# Nanobody designs against elongation factor 1-beta

The target is elongation factor 1-beta from a Thermoproteota archaeon.

Target sequence: MGSVLMEIRVLLEVETDHEKVLESIRDSLSVSNAELLDFNKVPIAFGIEALNLLIRAPEEEEITTKVLDGIKNVEGVSSVEIGRTSRM

Starting nanobody, numbered sequentially along the chain: QVQLVESGGGSVQAGGSLRLSCAASGNISNRYIIGWFRQAPGKEREGVAALLPKYDAAYYADSVKGRFTVSLDNAKNTVYLQMNSLKPEDTALYYCAAVRLGGGPPLLDPESYDYWGQGTQVTVSA

Structure prediction before any mutation:
Amino acid sequence: MGSVLMEIRVLLEVETDHEKVLESIRDSLSVSNAELLDFNKVPIAFGIEALNLLIRAPEEEEITTKVLDGIKNVEGVSSVEIGRTSRM
Amino acid sequence: QVQLVESGGGSVQAGGSLRLSCAASGNISNRYIIGWFRQAPGKEREGVAALLPKYDAAYYADSVKGRFTVSLDNAKNTVYLQMNSLKPEDTALYYCAAVRLGGGPPLLDPESYDYWGQGTQVTVSA
Repeated sequence: MGSVLMEIRVLLEVETDHEKVLESIRDSLSVSNAELLDFNKVPIAFGIEALNLLIRAPEEEEITTKVLDGIKNVEGVSSVEIGRTSRM
Repeated sequence: QVQLVESGGGSVQAGGSLRLSCAASGNISNRYIIGWFRQAPGKEREGVAALLPKYDAAYYADSVKGRFTVSLDNAKNTVYLQMNSLKPEDTALYYCAAVRLGGGPPLLDPESYDYWGQGTQVTVSA
């Protein structure tokens, strides 16, 4: 029984309500039995923001792909990039 | 709001072990992320490990995974870094740091952390 921590960077479409995106991300994560542990919002350029996410997910085959694909499908997300991962 | 004091540094031969302590003045268990960082001479400060006590979760740099373990003693409000199989490249000044949940990621980035200890020296000889 194990878990993996993933840091994921999400770029938001211009003038996107990040709180609504976060709600949708949490819903997507629950489908994979994953959990948003923490986040940080960072301005990138005028009108463009990023969310740095810390996610805990079960250590399962293709879990990283499933999580990334779920987040990519959220309205208001322009891109998703995986950062560091760590088994627990 | 949180004061951090490291201890436990010293000199060891390669292959040896040390345990560092980070004593905190405030309650850290449910509201903070605790990070361990190190800085070798002439290098930038780099993240080693992070602990999220609320979630009983730990995060490690690739260079130390499997060798280092971070833990919390709630009763003593103290975080430990157990360092095993030490190598000369682990020689550095080691710091603990803290940040409130909500400002943490990236967890191994020094800029994510608000509170810092003074550091404790670890020297690993060949």

All structures and binding effects described here are computed, not measured.

## 1. L101D

Leu101, in the binder's CDR3, only grazes target Asp38. Predicted binding is reduced, so the starting design remains the reference for comparison. The aspartate is just as peripheral, but its negative charge may be unwelcome beside Asp38.

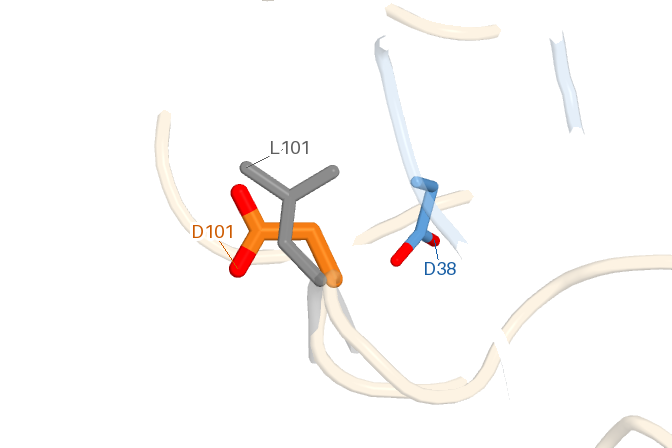
L101D beside target Asp38, with the old side chain in gray, the new one in orange and target residues in blue. Each close-up shows one of several predicted models, with close polar atoms joined by dashes; the text goes by what most predictions agree on, which may be fewer bonds.

## 2. P105I

CDR3 Pro105 lies against target Asp38, Phe39, Asn52 and Leu54. Predicted binding is essentially unchanged, and the reference stays. Isoleucine keeps these contacts and, unlike proline, has a backbone NH available. Its backbone hydrogen-bonds to target Asn40, but binder Gly104 loses its bond to Asp38, so the changes may cancel.

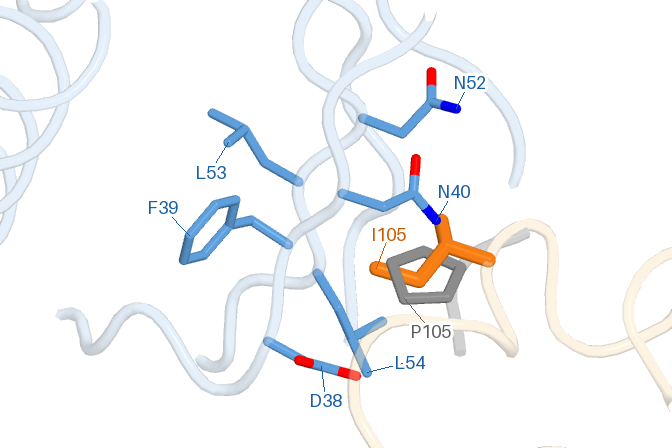
P105I among target Asp38, Phe39, Asn40, Asn52, Leu53 and Leu54.

## 3. G102P/G103R

In CDR3, the backbone of Gly102 hydrogen-bonds to target Asp38, while Gly103 brushes Asp38, Phe39 and Asn40. The pair is computed to be unfavorable and is dropped. Arg103 makes backbone bonds to Asp38 and Asn40, but Pro102 loses the glycine's bond. Binder Pro105 also shifts off Asp38 and Phe39, and Leu107 off target Leu54, suggesting a reshaped loop.

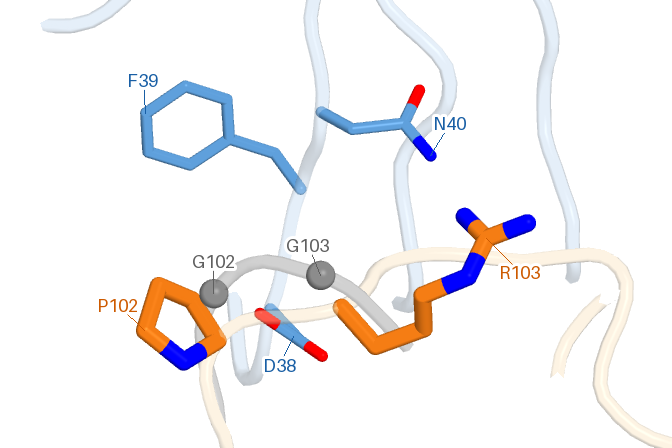
G102P/G103R with target Asp38, Phe39 and Asn40.

## 4. G104P

Binder Gly104 also hydrogen-bonds to target Asp38 through its backbone. With proline here, the design is far less likely to bind, by the model, and is discarded. No reliable complex emerges, perhaps because the ring restricts a turn that depends on glycine's flexibility.

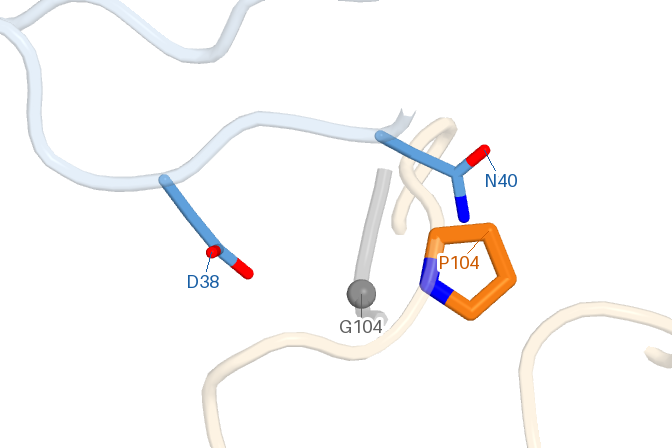
G104P laid onto the reference pose, near target Asp38 and Asn40.

## 5. L107S

CDR3 Leu107 rests on target Leu54 and makes a backbone hydrogen bond to Glu7. The swap is predicted to be very harmful, and leucine stays. The model cannot place this binder with confidence. Serine could make the same backbone bond, so the lost hydrophobic bulk is the likelier cause.

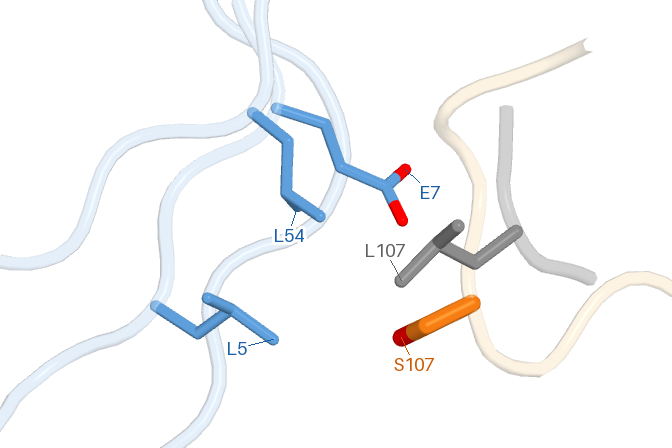
L107S with target Leu5, Glu7 and Leu54.

## 6. G102L/L108F

Binder Gly102 holds target Asp38 by a backbone bond, and Leu108, further along CDR3, leans on target Arg84. Predicted binding is sharply reduced, and neither swap is kept. There is no dependable pose to inspect. Both swaps add bulk, and either could crowd the loop.

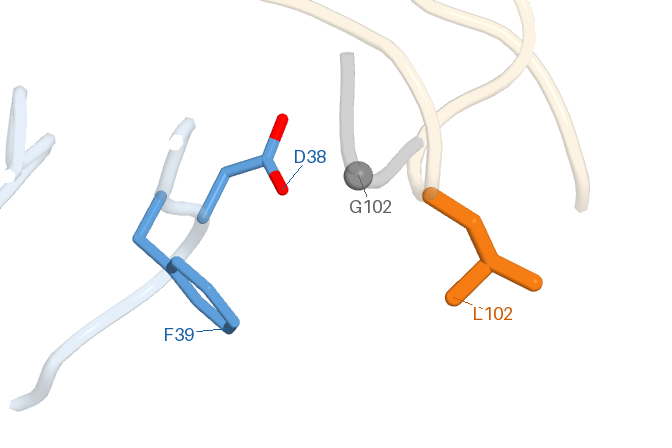
G102L laid onto the reference pose, beside target Asp38 and Phe39.

## 7. Y59D/L107I

CDR2 Tyr59 covers target Leu5, Glu7, Arg84 and Ser86, hydrogen-bonding to Glu7 and the Arg84 backbone. Binder Leu107 contacts Glu7 and Leu54. The combination is computed to be strongly unfavorable and is set aside. Its pose is uncertain. Repulsion between the new aspartate and Glu7 is plausible, though this design cannot separate the swaps.

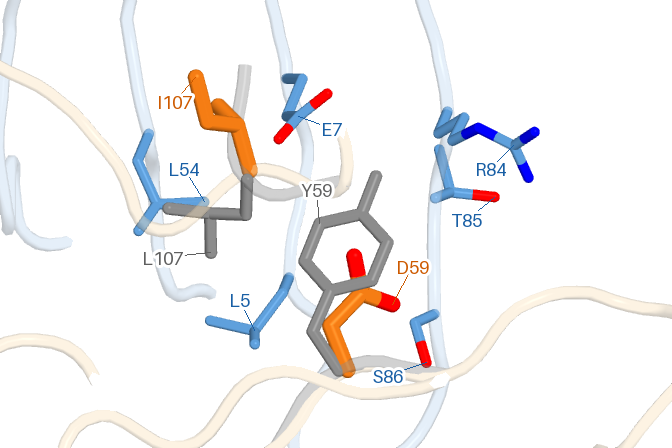
Y59D/L107I laid onto the reference pose, with target Leu5, Glu7, Leu54, Arg84, Thr85 and Ser86.

## 8. D56G/P106L

CDR2 Asp56 skims target Met88, and CDR3 Pro106 makes only light contact with target Glu7 and Asn52. By the model, binding becomes much less likely, so the reference stands. No convincing complex forms, which such faint contacts do not explain. Both swaps free the backbone and might loosen their loops.

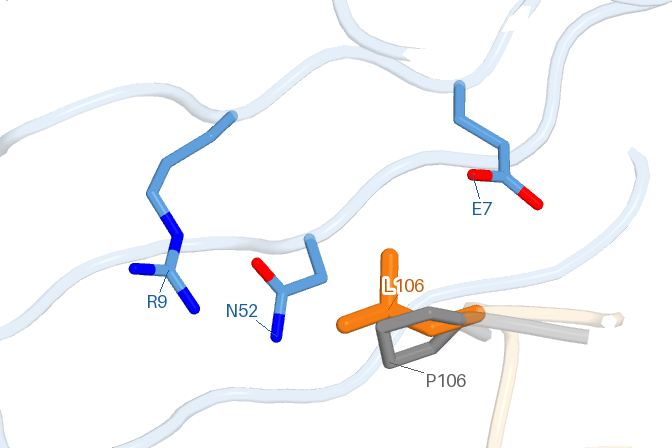
P106L near target Glu7, Arg9 and Asn52.

## 9. Y55F/L108K

CDR2 Tyr55 lies on target Leu37 and hydrogen-bonds to its backbone, while its own backbone bonds to target Arg56. Binder Leu108 sits against target Arg84. Together the swaps are predicted to be very harmful and are rejected. The model settles on no pose. Phenylalanine lacks the hydrogen-bonding hydroxyl, and lysine brings positive charge toward Arg84, so either may be responsible.

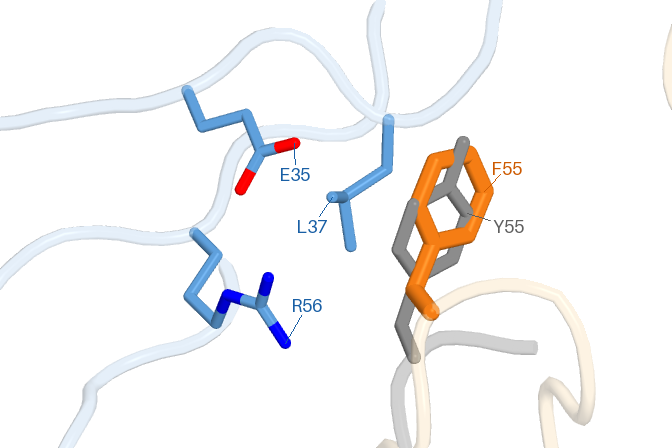
Y55F with target Glu35, Leu37 and Arg56.

## 10. L107G

This swap removes the side chain with which binder Leu107 meets target Leu54, beside its backbone bond to Glu7. Predicted binding is greatly reduced, and the reference is retained. As with serine, the binder has no credible placement, again suggesting a need for nonpolar bulk.

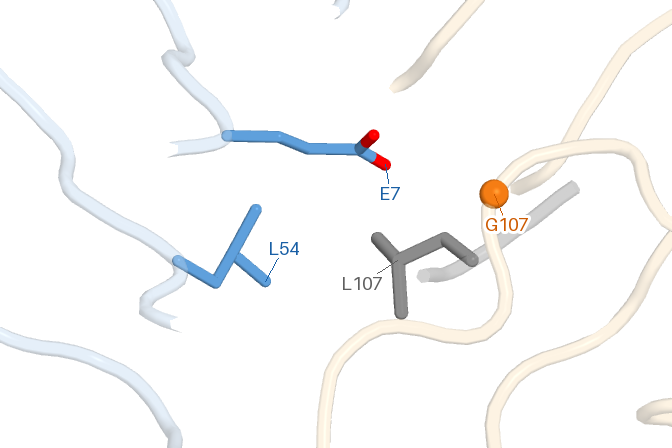
L107G beside target Glu7 and Leu54.

## 11. Y55H/P105L

Binder Tyr55 engages target Leu37 and Arg56, and binder Pro105 sits on target Asp38, Phe39, Asn52 and Leu54. Predicted binding is improved, and this design becomes the reference.

Histidine, also a polar ring, preserves the tyrosine's packing and hydrogen bonds. Leu105 keeps the proline's contacts, reaches target Leu53 and makes a backbone bond to Asn40, while binder Gly104 again releases Asp38. Binder Ala57 gains contact with target Leu5, and Tyr59 with Thr85. Isoleucine made the same exchange of backbone bonds without benefit, so leucine's fit or the histidine may matter more. Neither swap is tested alone.

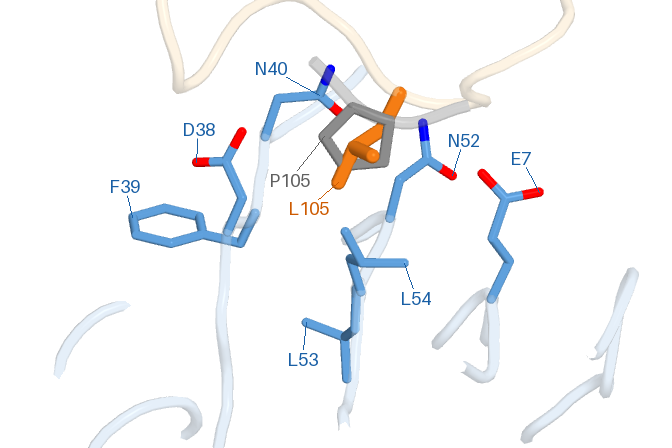
P105L among target Glu7, Asp38, Phe39, Asn40, Asn52, Leu53 and Leu54.

## 12. L105G/L107F

Binder Leu105 fills the patch around target Phe39, Asn52, Leu53 and Leu54, and Leu107 adjoins it at Leu54 and Glu7. The pair is computed to be highly unfavorable, so both leucines remain. No trustworthy pose is found. Glycine may leave the patch empty, phenylalanine may be too large, or both.

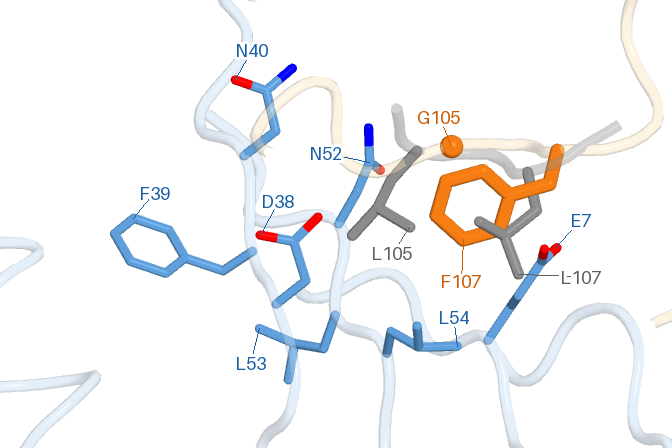
L105G/L107F with target Glu7, Asp38, Phe39, Asn40, Asn52, Leu53 and Leu54.

## 13. L52Y

CDR2 Leu52 packs against target Leu54. Tyrosine is predicted to be harmful and is not adopted. It keeps that contact and adds packing and a hydrogen bond with target Asp38, so the contacts do not explain the loss. Burying more of that charged residue might cost more than the bond returns.

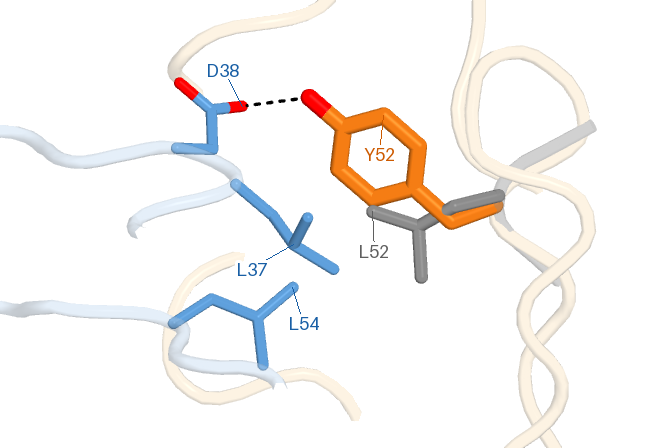
L52Y with target Leu37, Asp38 and Leu54.

## 14. G103R

Binder Gly103 lies at the fringe of target Asp38 and Asn40. The arginine design is more likely to bind, by the model, and takes over as the reference. Contact stays marginal, so any benefit may come from longer-range attraction to Asp38. The result also casts suspicion on Pro102 in design 3, although the background differs.

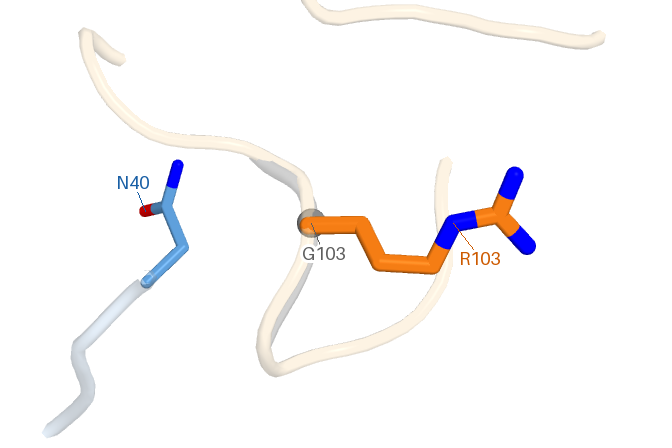
G103R near target Asn40.

## 15. L107R

Binder Leu107 still sits on target Leu54, with its backbone bonded to Glu7. Arginine is computed to be severely unfavorable, leaving the reference in place. The model gives no firm pose despite the chance of pairing with Glu7. A long, charged side chain probably suits this site no better than a tiny one.

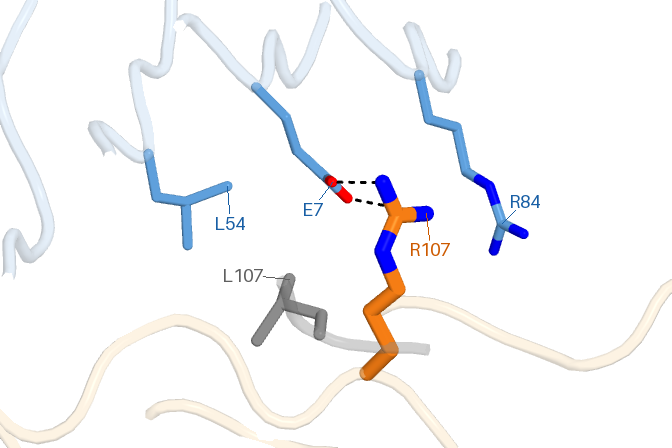
L107R with target Glu7, Leu54 and Arg84.

## 16. Y59V

In the reference, binder Tyr59 spreads over target Leu5, Glu7, Arg84, Thr85 and Ser86 and hydrogen-bonds to the Arg84 backbone. The swap is predicted to be helpful and is carried forward. Valine merely brushes Leu5, Arg84 and Ser86, so contacts do not account for the gain. A compact, uncharged residue may let the rest of the interface seat better.

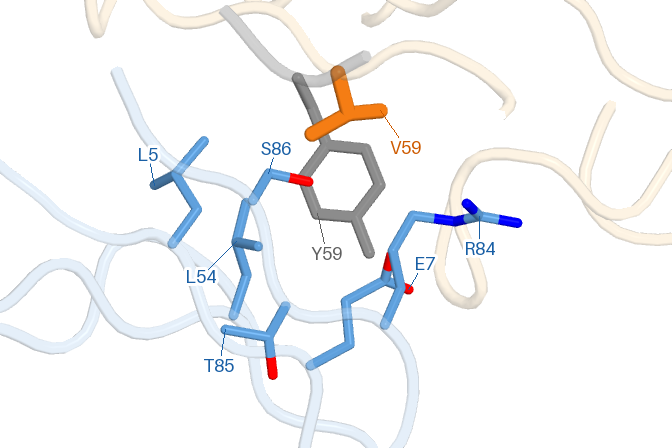
Y59V with target Leu5, Glu7, Leu54, Arg84, Thr85 and Ser86.

## 17. H55I

Binder His55 packs against target Leu37 and hydrogen-bonds to its backbone and to Arg56. Predicted binding is much reduced, so histidine stays. Isoleucine loses both bonds and only skirts target Leu5, Leu37, Arg56 and Met88. Binder Leu52 also leaves target Leu54, and Leu101 leaves Asp38. A polar ring here seems to steady the wider interface, consistent with the phenylalanine result in design 9.

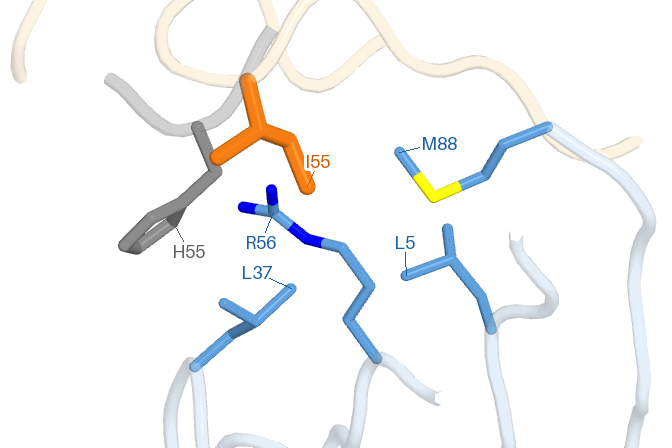
H55I with target Leu5, Leu37, Arg56 and Met88.

## 18. L101K/L107I

Binder Leu101 now rests on target Asp38, and Leu107 on target Glu7 and Leu54. The pair is predicted to be harmless but brings no clear gain, so the reference is kept. Lys101 stays on Asp38 and hydrogen-bonds to the target's Leu37 backbone. Ile107 retains its packing and backbone bond with Glu7 but loses Leu54. Binder Val59 gains packing on target Arg84, and Leu105 on Asp38. Gains may offset losses, and isoleucine's similarity to leucine points to Y59D as the likelier problem in design 7.

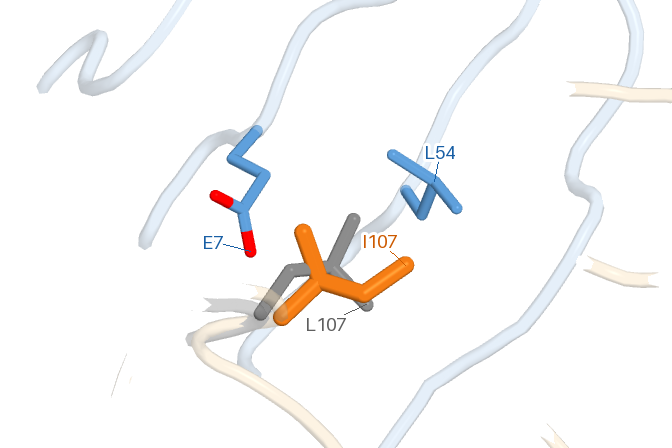
L107I beside target Glu7 and Leu54.

## What the predictions favor

The best is design 16, which carries Y55H/Y59V/G103R/P105L. Its modelled interface is confident, and its predicted binding is greatly improved over the start.

Final sequence: QVQLVESGGGSVQAGGSLRLSCAASGNISNRYIIGWFRQAPGKEREGVAALLPKHDAAVYADSVKGRFTVSLDNAKNTVYLQMNSLKPEDTALYYCAAVRLGRGLPLLDPESYDYWGQGTQVTVSA

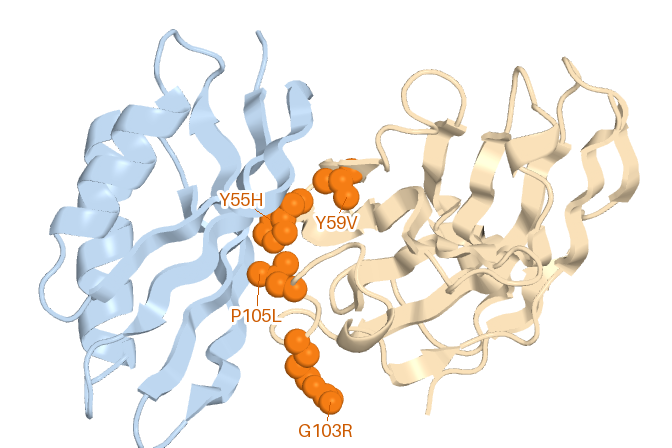
The final complex, with the target in pale blue, the binder in pale orange and side chains that differ from the start as orange spheres.

The predictions favor aliphatic side chains on the target's strand surface around Leu54, which binder Leu52, Leu105 and Leu107 all contact. Leu105 also reaches target Phe39, Asn52 and Leu53, with backbone bonds to Asn40 and Asn52. Position 107, whose backbone bonds to target Glu7, appears to need a medium hydrophobic residue: leucine, or perhaps isoleucine. Avoid serine, glycine and arginine there, and tyrosine at binder position 52.

Binder position 55 favors a ring that can hydrogen-bond, histidine or tyrosine, against target Leu37 and Arg56, and isoleucine is a poor substitute. Binder Ala57 on target Leu5 and Met88, and Leu108 on Arg84, complete the interface. At binder position 59, valine is preferred to tyrosine despite touching less.

Near target Asp38, the predictions favor arginine at binder position 103 and disfavor aspartate at 101. Keep binder Gly104, and treat Gly102, Asp56, Pro106 and Leu108 cautiously: every design that changes them is predicted to bind less well, though always with a second swap present.